# Reading a Small Helical Target Through One Nanobody

A tryptophan sits in a loop on the surface of this target, with a glutamate and an arginine close by and a run of small alanines along a nearby helix. Large aromatic surface, paired charges and a shallow greasy strip all lie within reach of one binder. The target is a transcriptional regulator from Pseudoroseomonas vastitatis, and the sequence used may be only one domain of it.

Target sequence: MKLTGQQLRAARAMLQWSAGTLAERSEVSLATIQRAEKKDGPVSMMPANERAIRATLEAAGIRFLPDGCVCPPKREEP

The binder is a nanobody, a single antibody domain that usually makes contact through three loops, CDR1 to CDR3. Residues are numbered straight along the chain, not by an antibody scheme.

Starting nanobody: QVQLVETGGGLVQPGGSLRLSCTASGFTGRIRFMTWYRQAPGKQRELVAVIWPADNGTNYTDSVRGRFTISRDNTKNMVYLQMNSLKPEDTAVYYCNVNGGSSWGQGTQVTVSS

Computed backbone of the complex, before any changes:
Amino acid sequence: MKLTGQQLRAARAMLQWSAGTLAERSEVSLATIQRAEKKDGPVSMMPANERAIRATLEAAGIRFLPDGCVCPPKREEP
Amino acid sequence: QVQLVETGGGLVQPGGSLRLSCTASGFTGRIRFMTWYRQAPGKQRELVAVIWPADNGTNYTDSVRGRFTISRDNTKNMVYLQMNSLKPEDTAVYYCNVNGGSSWGQGTQVTVSS
């Protein structure tokens, strides 16, 4: 499933990351991330950049569900 | 291609400490992040900790925050997990991973029991 700009904004908000932090940690340019976040629909970027961004967000605990929902890191249950 | 070797596991009493190590070899690309995961019997594999070399940032799942410390050796493709104040619920096989890739090692067993 292709990432959307809405998902990208939501994931960053959940992590409290700036677009600059995402750019640094995914090694995708800030301009590319900002452009992708301007629209709500599927991102327009090279597949390698999309994969790097998704993997970076998942390593921070973000979960992308099949219905397009974005979930924050799970909390430990007692 | 990519080979991950986890070491340092063992049997320890509650409150004890262990230091896990992970060596990544055969990796030819740029390391964006390194992670530790764990899988307890009957449970799904879960993220434990992550480190980003670019800014030395780290993050932890809530259940280990303040007890575990992830670190890396800048001159080697090695990542460590210092585990303090261990609890029985930390019992699991621990795995490291690079860049969210599909390669996995054998893992190292950590058992916390009295």

Structures and binding outcomes alike were computed by a model, not measured in a laboratory.

In the starting model, the binder's Trp52 lay against the target's Trp17, Arg25 and Ala60. Binder Phe33 covered target Ala55, Thr56 and Ala59, with binder Val50 also on Ala59. Around them sat charged pairs: binder Arg30 with target Glu27, binder Asp55 with target Arg25, and binder Asp62 with target Arg75. Binder Arg32 rested on target Ser26, Glu27 and Ala52. Each variant below carried its changes on the best design so far.

## 1. Ala54 to Leu

The first variant changed Ala54, a small residue in CDR2, to leucine. Its predicted binding was on par with that of the starting design. Ala54 had rested against the target's Glu24, and Leu54 did the same, while neighboring Asp55 lost its own packing on Glu24. A larger greasy side chain probably gains little beside a charged glutamate. The starting design stayed the best so far, with Ala54 in place.

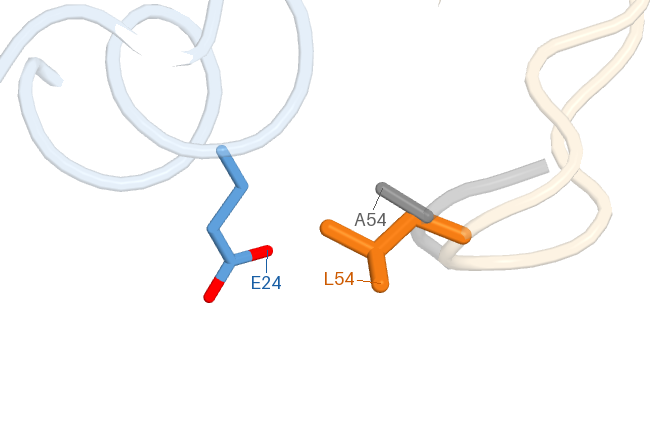
Close-up of Ala54 to Leu, with the old side chain in gray, the new one in orange and the target's Glu24 in blue. Throughout, dashed lines are the polar contacts of just the one model drawn; the description keeps to bonds found in a majority of the models.

## 2. Asp55 to Trp

Next, Asp55 in CDR2 became tryptophan. The predicted affinity was flagged down, and by a wide margin. Asp55 had formed a salt bridge with the target's Arg25, although it also sat near Glu24, which carries the same negative charge. The model found no trustworthy placement for the variant, so its new contacts can't be read. The likely cost was the negative charge facing Arg25, which tryptophan cannot supply. Asp55 was kept.

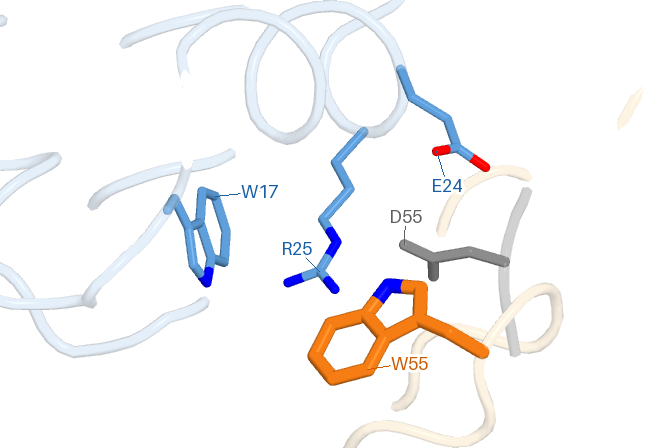
Close-up of Asp55 to Trp, with the target's Trp17, Glu24 and Arg25.

## 3. Arg32 to Met, Thr35 to Phe and Val50 to Thr

This variant made three changes: Arg32 to methionine and Thr35 to phenylalanine, both in CDR1, and Val50 to threonine in CDR2. The altered binder was predicted to grip the target far less tightly. Before the changes, Arg32 lay on target Ser26, Glu27 and Ala52, Val50 lay on Ala59, and Thr35 made only slight contact with Ala59. The model could not settle on a docked arrangement for the triple variant. Together the changes removed a positive charge near Glu27 and added bulk at position 35, but nothing here separates their effects. None was carried forward.

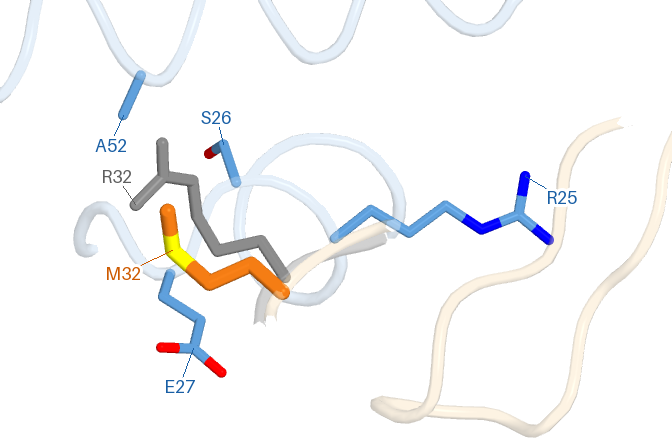
Close-up of Arg32 to Met, the variant laid onto the earlier design's pose, with the target's Arg25, Ser26, Glu27 and Ala52.

## 4. Phe33 to Leu, Asp55 to Tyr and Asn99 to Leu

Again three changes came together: Phe33 to leucine in CDR1, Asp55 to tyrosine in CDR2, and Asn99 to leucine in CDR3. The predicted binding of this variant was much weaker than that of the best design so far. Phe33 had covered the target's Ala55, Thr56 and Ala59, Asp55 had held Arg25 through opposite charge, and Asn99 had only brushed Ala55. No reliable pose emerged for the variant. Losing the charge at position 55 may well have contributed, but the other two changes can't be cleared or blamed from this result. The starting design was kept.

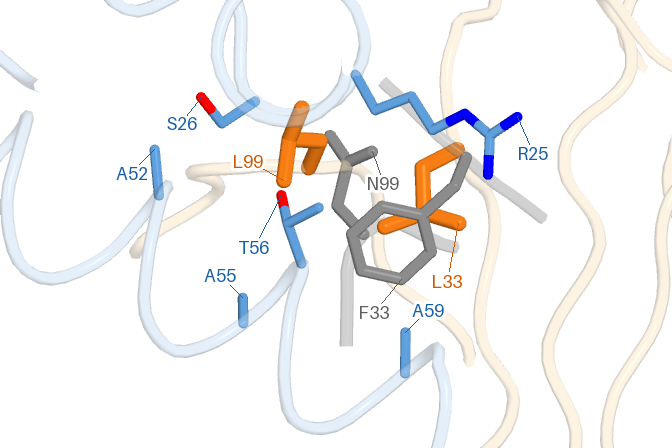
Close-up of Phe33 to Leu and Asn99 to Leu, with the target's Arg25, Ser26, Ala52, Ala55, Thr56 and Ala59.

## 5. Asn99 to Leu

Here the CDR3 change, Asn99 to leucine, was tried alone. The predicted affinity was flagged down, plainly though not drastically. Asn99 had made only a glancing contact with the target's Ala55, and Leu99 made no lasting contact at all. Elsewhere, the binder's Arg32 gained a hydrogen bond to the backbone of target Ser26, which did not make up the difference. A greasy side chain with nothing to cover is probably a poor trade for a polar one at the edge of an interface. Asn99 stayed.

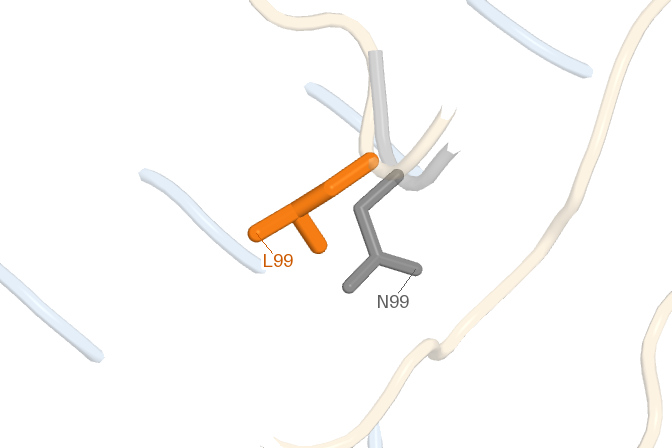
Close-up of Asn99 to Leu, with no target residue close enough to be drawn.

## 6. Phe33 to Met

This variant changed Phe33, in the middle of the CDR1 contact, to methionine. The Met33 form was predicted to grip the target more tightly. Phe33 had packed on Ala55, Thr56 and Ala59 of the target; Met33 kept the two alanines. Around it, binder Trp52 now reached Thr56, binder Leu47 reached Ala59, and binder Arg32 gained a hydrogen bond to Thr56, while Asp55 lost its packing on Glu24. A slim, flexible hydrophobic chain probably suits this alanine-lined surface and leaves room for its neighbors. Met33 was carried forward into a new best design.

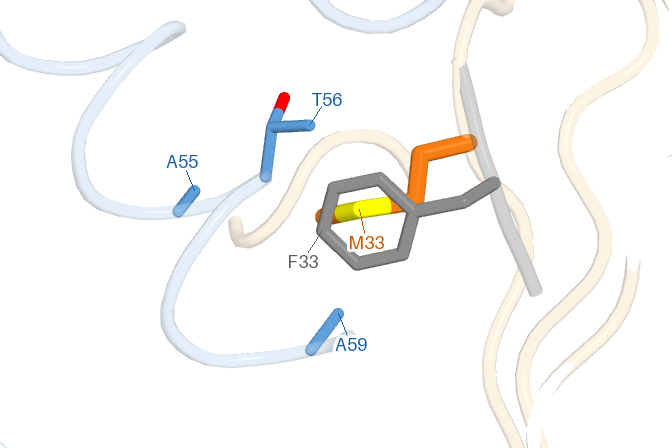
Close-up of Phe33 to Met, with the target's Ala55, Thr56 and Ala59.

## 7. Asp55 to Asn

With Met33 in place, Asp55 was changed to asparagine, which is nearly the same size but uncharged. The variant's predicted binding was far weaker than that of the best design so far. Asp55 had paired with the target's Arg25; Asn55 only grazed Arg25 and Glu24. Binder Arg32 picked up a hydrogen bond to the backbone of target Ser26, but Trp52 lost its packing on Ala59. Because the two side chains are so alike in size, the missing charge is the likeliest reason. Asp55 was kept.

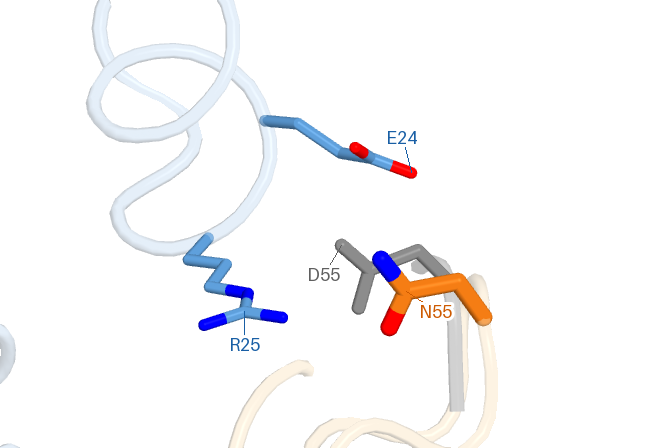
Close-up of Asp55 to Asn, with the target's Glu24 and Arg25.

## 8. Arg32 to Trp

Arg32 in CDR1 was then replaced with tryptophan. The predicted affinity was flagged down by a clear amount. Arg32 had rested on target Ser26, Glu27 and Ala52 and hydrogen-bonded to Thr56. In the variant the binder shifted on the surface, and Trp32 lay instead against Ala10, Met14, Cys69 and Val70 of the target. Asp55 also lost its packing on Arg25. The large greasy ring probably favored this more hydrophobic patch, at the expense of the original arrangement. Arg32 remained.

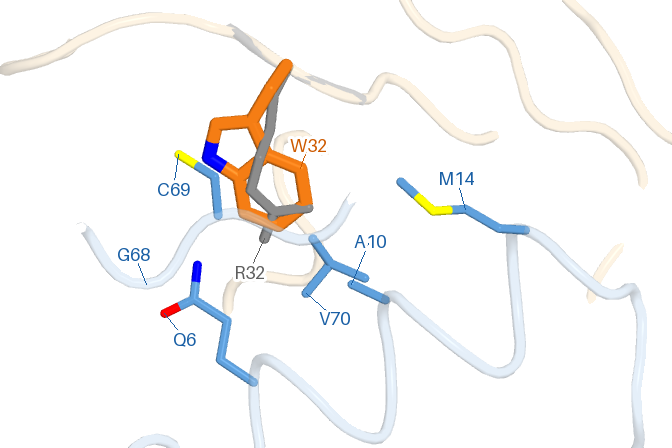
Close-up of Arg32 to Trp, the old binder laid onto the new pose, with the target's Gln6, Ala10, Met14, Gly68, Cys69 and Val70.

## 9. Arg30 to Asn, Val50 to His and Ala54 to His

Three changes were made at once: Arg30 to asparagine in CDR1, and Val50 and Ala54, both in CDR2, to histidine. This form was predicted to grip the target far less tightly. Arg30 had formed a salt bridge with the target's Glu27, Val50 had packed on Ala59, and Ala54 had packed on Glu24. The variant gave no dependable pose to compare. One plausible problem is a bulkier, more polar histidine facing Ala59, but the three effects can't be pulled apart. All three original residues stayed.

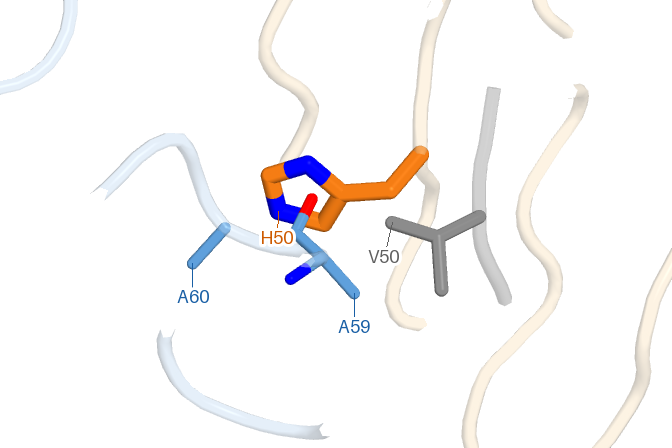
Close-up of Val50 to His, with the target's Ala59 and Ala60.

## 10. Asp55 to Trp

The tryptophan change at position 55 was tried a second time, now alongside Met33. The predicted binding was again much weaker than that of the best design so far. As before, Asp55 had faced the target's Arg25 with an opposite charge, and the model failed to place the Trp55 binder with any confidence. The different residue at position 33 did not make tryptophan acceptable here, which fits the idea that Arg25 calls for a negative partner. Asp55 was kept.

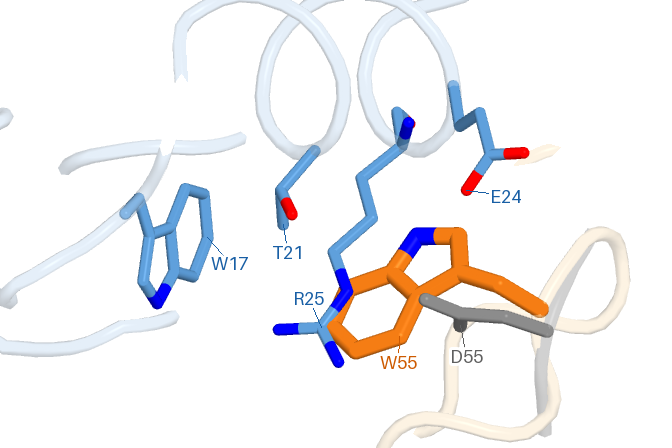
Close-up of Asp55 to Trp, the variant laid onto the earlier design's pose, with the target's Trp17, Thr21, Glu24 and Arg25.

## 11. Arg30 to Ser

Arg30 in CDR1 was changed to serine, much smaller and uncharged. The predicted affinity was flagged as flat. The salt bridge from Arg30 to the target's Glu27 gave way to a hydrogen bond from Ser30 to the same residue, while Asp55 lost its packing on Arg25. A polar contact with Glu27 apparently did about as well as a charged one, perhaps because this pair sits in a forgiving spot. With no gain, Arg30 was retained.

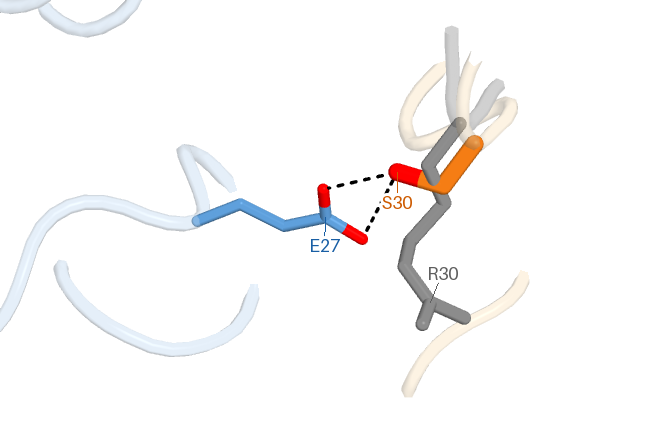
Close-up of Arg30 to Ser, with the target's Glu27.

## 12. Trp52 to Leu

In CDR2, Trp52 was changed to leucine, which is hydrophobic but has no ring. The Leu52 form was predicted to grip the target far less tightly. Trp52 had been the broadest contact in the interface, lying on the target's Trp17, Arg25, Thr56, Ala59 and Ala60. No credible pose was found for the variant. Leucine is probably too small to cover that much surface, and it has no aromatic face to offer Trp17 or Arg25. Trp52 stayed.

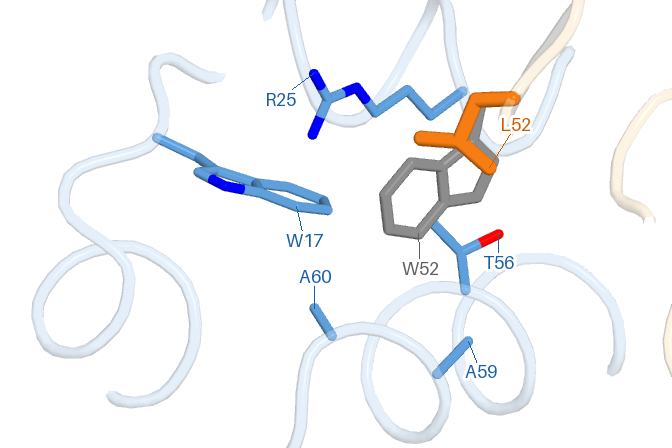
Close-up of Trp52 to Leu, the variant laid onto the earlier design's pose, with the target's Trp17, Arg25, Thr56, Ala59 and Ala60.

## 13. Asp55 to Gln

Asp55 was next changed to glutamine, longer than asparagine and also uncharged. This variant's predicted binding was weaker than that of the best design so far, by a clear but not extreme amount. Gln55 made real contacts: it packed on the target's Glu24 and Arg25 and hydrogen-bonded to the backbone of Glu24. What it lacked was the salt bridge Asp55 had made with Arg25. Those extra contacts probably softened the loss without replacing the charge. Asp55 was kept.

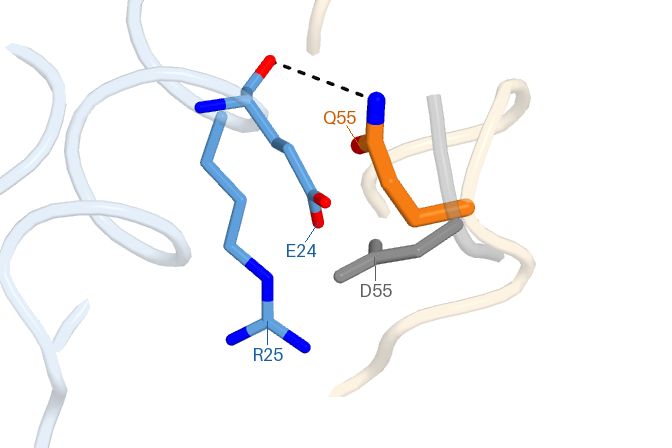
Close-up of Asp55 to Gln, with the target's Glu24 and Arg25.

## 14. Arg32 to Tyr, Val50 to Pro and Trp52 to Tyr

This variant combined Arg32 to tyrosine in CDR1 with Val50 to proline and Trp52 to tyrosine in CDR2. The predicted affinity was flagged up. Tyr32 kept the packing on target Ser26, Glu27 and Ala52 but gave up Arg32's hydrogen bond to Thr56. Pro50 stayed on Ala59. Tyr52 still covered Trp17, Arg25 and Thr56, lost its packing on Ala59 and Ala60, and gained hydrogen bonds to the backbone of Thr56 and Ala60. At the edge, binder Glu46 came near target Glu76, a like charge, and binder Asp62 lost a hydrogen bond to that residue's backbone. Tyrosine's mix of ring and polar group may suit position 52, but the gain belongs to the trio. All three changes were carried forward.

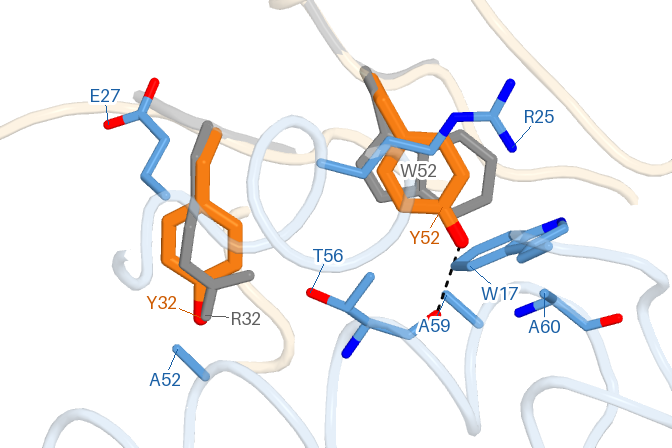
Close-up of Trp52 to Tyr and Arg32 to Tyr, with the target's Trp17, Arg25, Glu27, Ala52, Thr56, Ala59 and Ala60.

## 15. Gly101 to Glu

Gly101 in CDR3, which had made no lasting contact with the target, was changed to glutamate. The Glu101 form was predicted to grip the target far less tightly. The new side chain did find a partner, packing on the target's Arg9 and forming a salt bridge with it, but the binder sat in a different pose. A new charge pair seems to have been poor compensation for leaving the original site. Gly101 was kept.

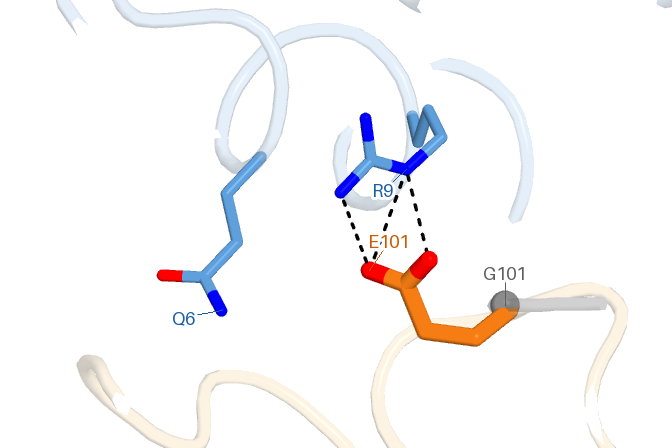
Close-up of Gly101 to Glu, the old binder laid onto the new pose, with the target's Gln6 and Arg9.

## 16. Tyr32 to Ile

Tyr32, one of the recently adopted residues, was changed to isoleucine. The predicted binding was far weaker than that of the best design so far. Yet Ile32 packed on the same target residues, Ser26, Glu27 and Ala52, and the awkward closeness of binder Glu46 to target Glu76 disappeared. The listed contacts therefore don't explain the size of the drop. Isoleucine does lack tyrosine's ring and polar group, which may matter beside the polar Ser26 and Glu27. Tyr32 was kept.

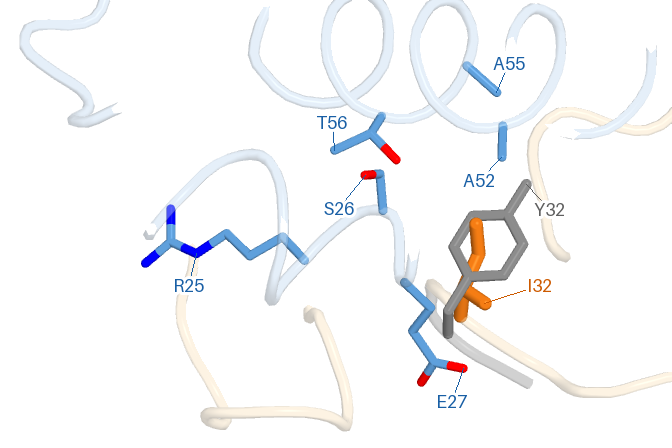
Close-up of Tyr32 to Ile, with the target's Arg25, Ser26, Glu27, Ala52, Ala55 and Thr56.

## 17. Arg30 to Tyr

Arg30 was changed again, this time to tyrosine. The predicted affinity was flagged sharply down. The salt bridge from Arg30 to the target's Glu27 was gone, and the binder took up a different pose in which Tyr30 scarcely met Gln6 and Cys69. Since serine had been tolerated here in an earlier background, the loss of charge alone is an unlikely cause; tyrosine's bulk is a better guess. Arg30 stayed.

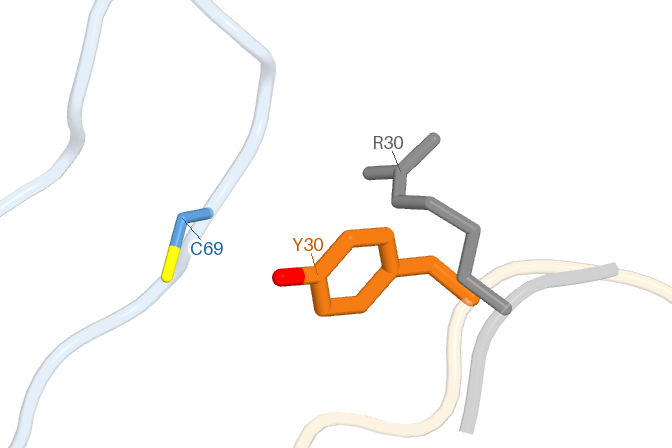
Close-up of Arg30 to Tyr, the old binder laid onto the new pose, with the target's Cys69.

## 18. Tyr32 to Gln, Met33 to His and Tyr52 to Glu

Three central contacts were changed together: Tyr32 to glutamine and Met33 to histidine in CDR1, and Tyr52 to glutamate in CDR2. This form was predicted to grip the target far less tightly. Tyr32 had covered target Ser26, Glu27 and Ala52; Met33 had covered Ala55, Thr56 and Ala59; Tyr52 had packed on Trp17, Arg25 and Thr56 and hydrogen-bonded to the backbone of Thr56 and Ala60. The model offered no pose worth interpreting. The set swapped hydrophobic and aromatic surface for more polar groups, a likely cost on this site, though no single change can be singled out. None was adopted.

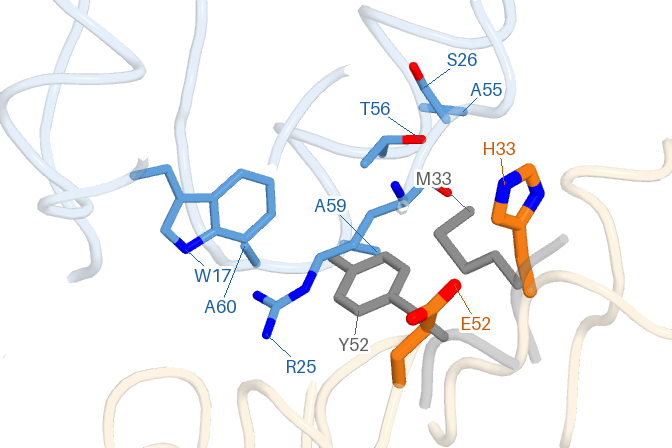
Close-up of Met33 to His and Tyr52 to Glu, the variant laid onto the earlier design's pose, with the target's Trp17, Arg25, Ser26, Ala55, Thr56, Ala59 and Ala60.

## 19. Pro53 to Tyr

Pro53 in CDR2, which had no lasting contact with the target, was changed to tyrosine. This variant's predicted binding was stronger than that of the best design so far. Tyr53 made no steady contact either. The differences lay elsewhere: binder Asp62 now packed on the target's Arg75, its opposite in charge, and binder Glu46 no longer sat close to Glu76. Those shifts look favorable, but how a change at position 53 would cause them is not clear from the contacts. Tyr53 was carried forward.

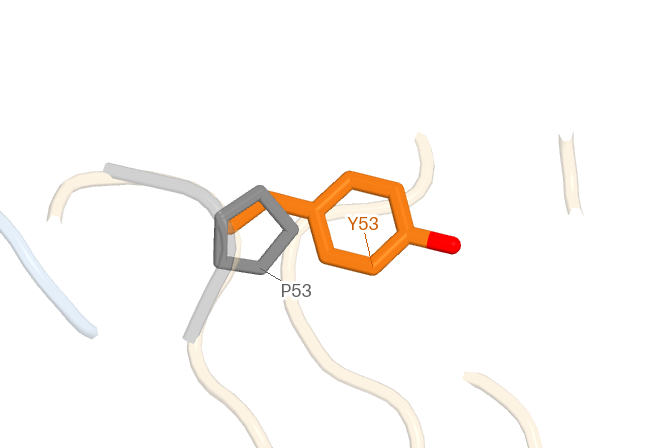
Close-up of Pro53 to Tyr, with no target residue close enough to be drawn.

## The design that came out on top

The best design overall was this last one, which joined Tyr32, Met33, Pro50, Tyr52 and Tyr53 to the starting framework. Its predicted binding was far better than that of the starting design, and its modelled interface was a confident one. Whether it binds in reality is unknown.

Final nanobody: QVQLVETGGGLVQPGGSLRLSCTASGFTGRIYMMTWYRQAPGKQRELVAPIYYADNGTNYTDSVRGRFTISRDNTKNMVYLQMNSLKPEDTAVYYCNVNGGSSWGQGTQVTVSS

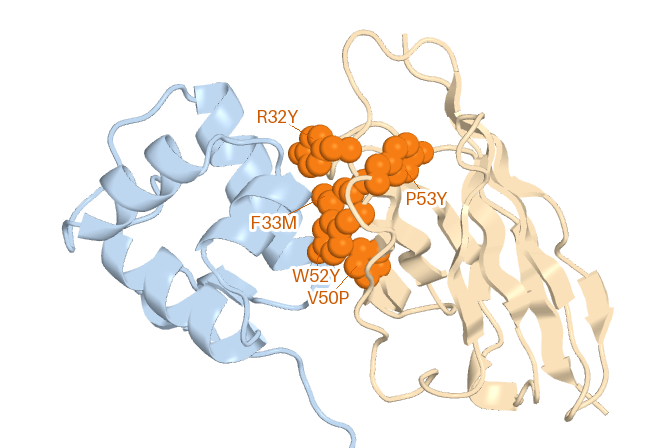
The whole final complex, with the target in pale blue, the binder in pale orange and the side chains that differ from the start as orange spheres.

## What this target wants from a binder

The predictions favor a negative charge at binder position 55, facing the target's Arg25. This is the best-supported lesson: tryptophan, asparagine and glutamine each lost ground there as single changes, and glutamine did so despite good contacts. The nearby Glu24 did not overturn that preference.

Position 52 appears to want a broad aromatic side chain over target Trp17, Arg25 and Thr56. Leucine alone was predicted to be much worse, while tyrosine appeared in a winning trio, so its own share is uncertain. At position 33, methionine was favored over phenylalanine against Ala55, Thr56 and Ala59. Leucine and histidine there appeared only in losing groups, which leaves them unsettled.

Position 32 fared best in the predictions as tyrosine, on Ser26, Glu27 and Ala52, though it arrived in company. Isoleucine was far worse in its place, and tryptophan, tried in place of the earlier arginine, drew the binder toward another patch. Position 50 sits against Ala59, where valine and proline both packed; proline belonged to the winning trio, while threonine and histidine came only in losing groups, so no effect there was isolated.

Toward the edges, position 30 accepted arginine or serine near Glu27, but not tyrosine. Position 54 gained nothing from leucine beside Glu24. Asp62 and Ser63 of the binder held the region around Arg75 and Glu76 in the final model.

The predictions also advise against greasy residues with nothing to cover, as at position 99, and against new charges that may draw the binder to another site, as at position 101. Tyr53 is a reminder that a change can be predicted to help without touching the target, for reasons the contacts only partly show.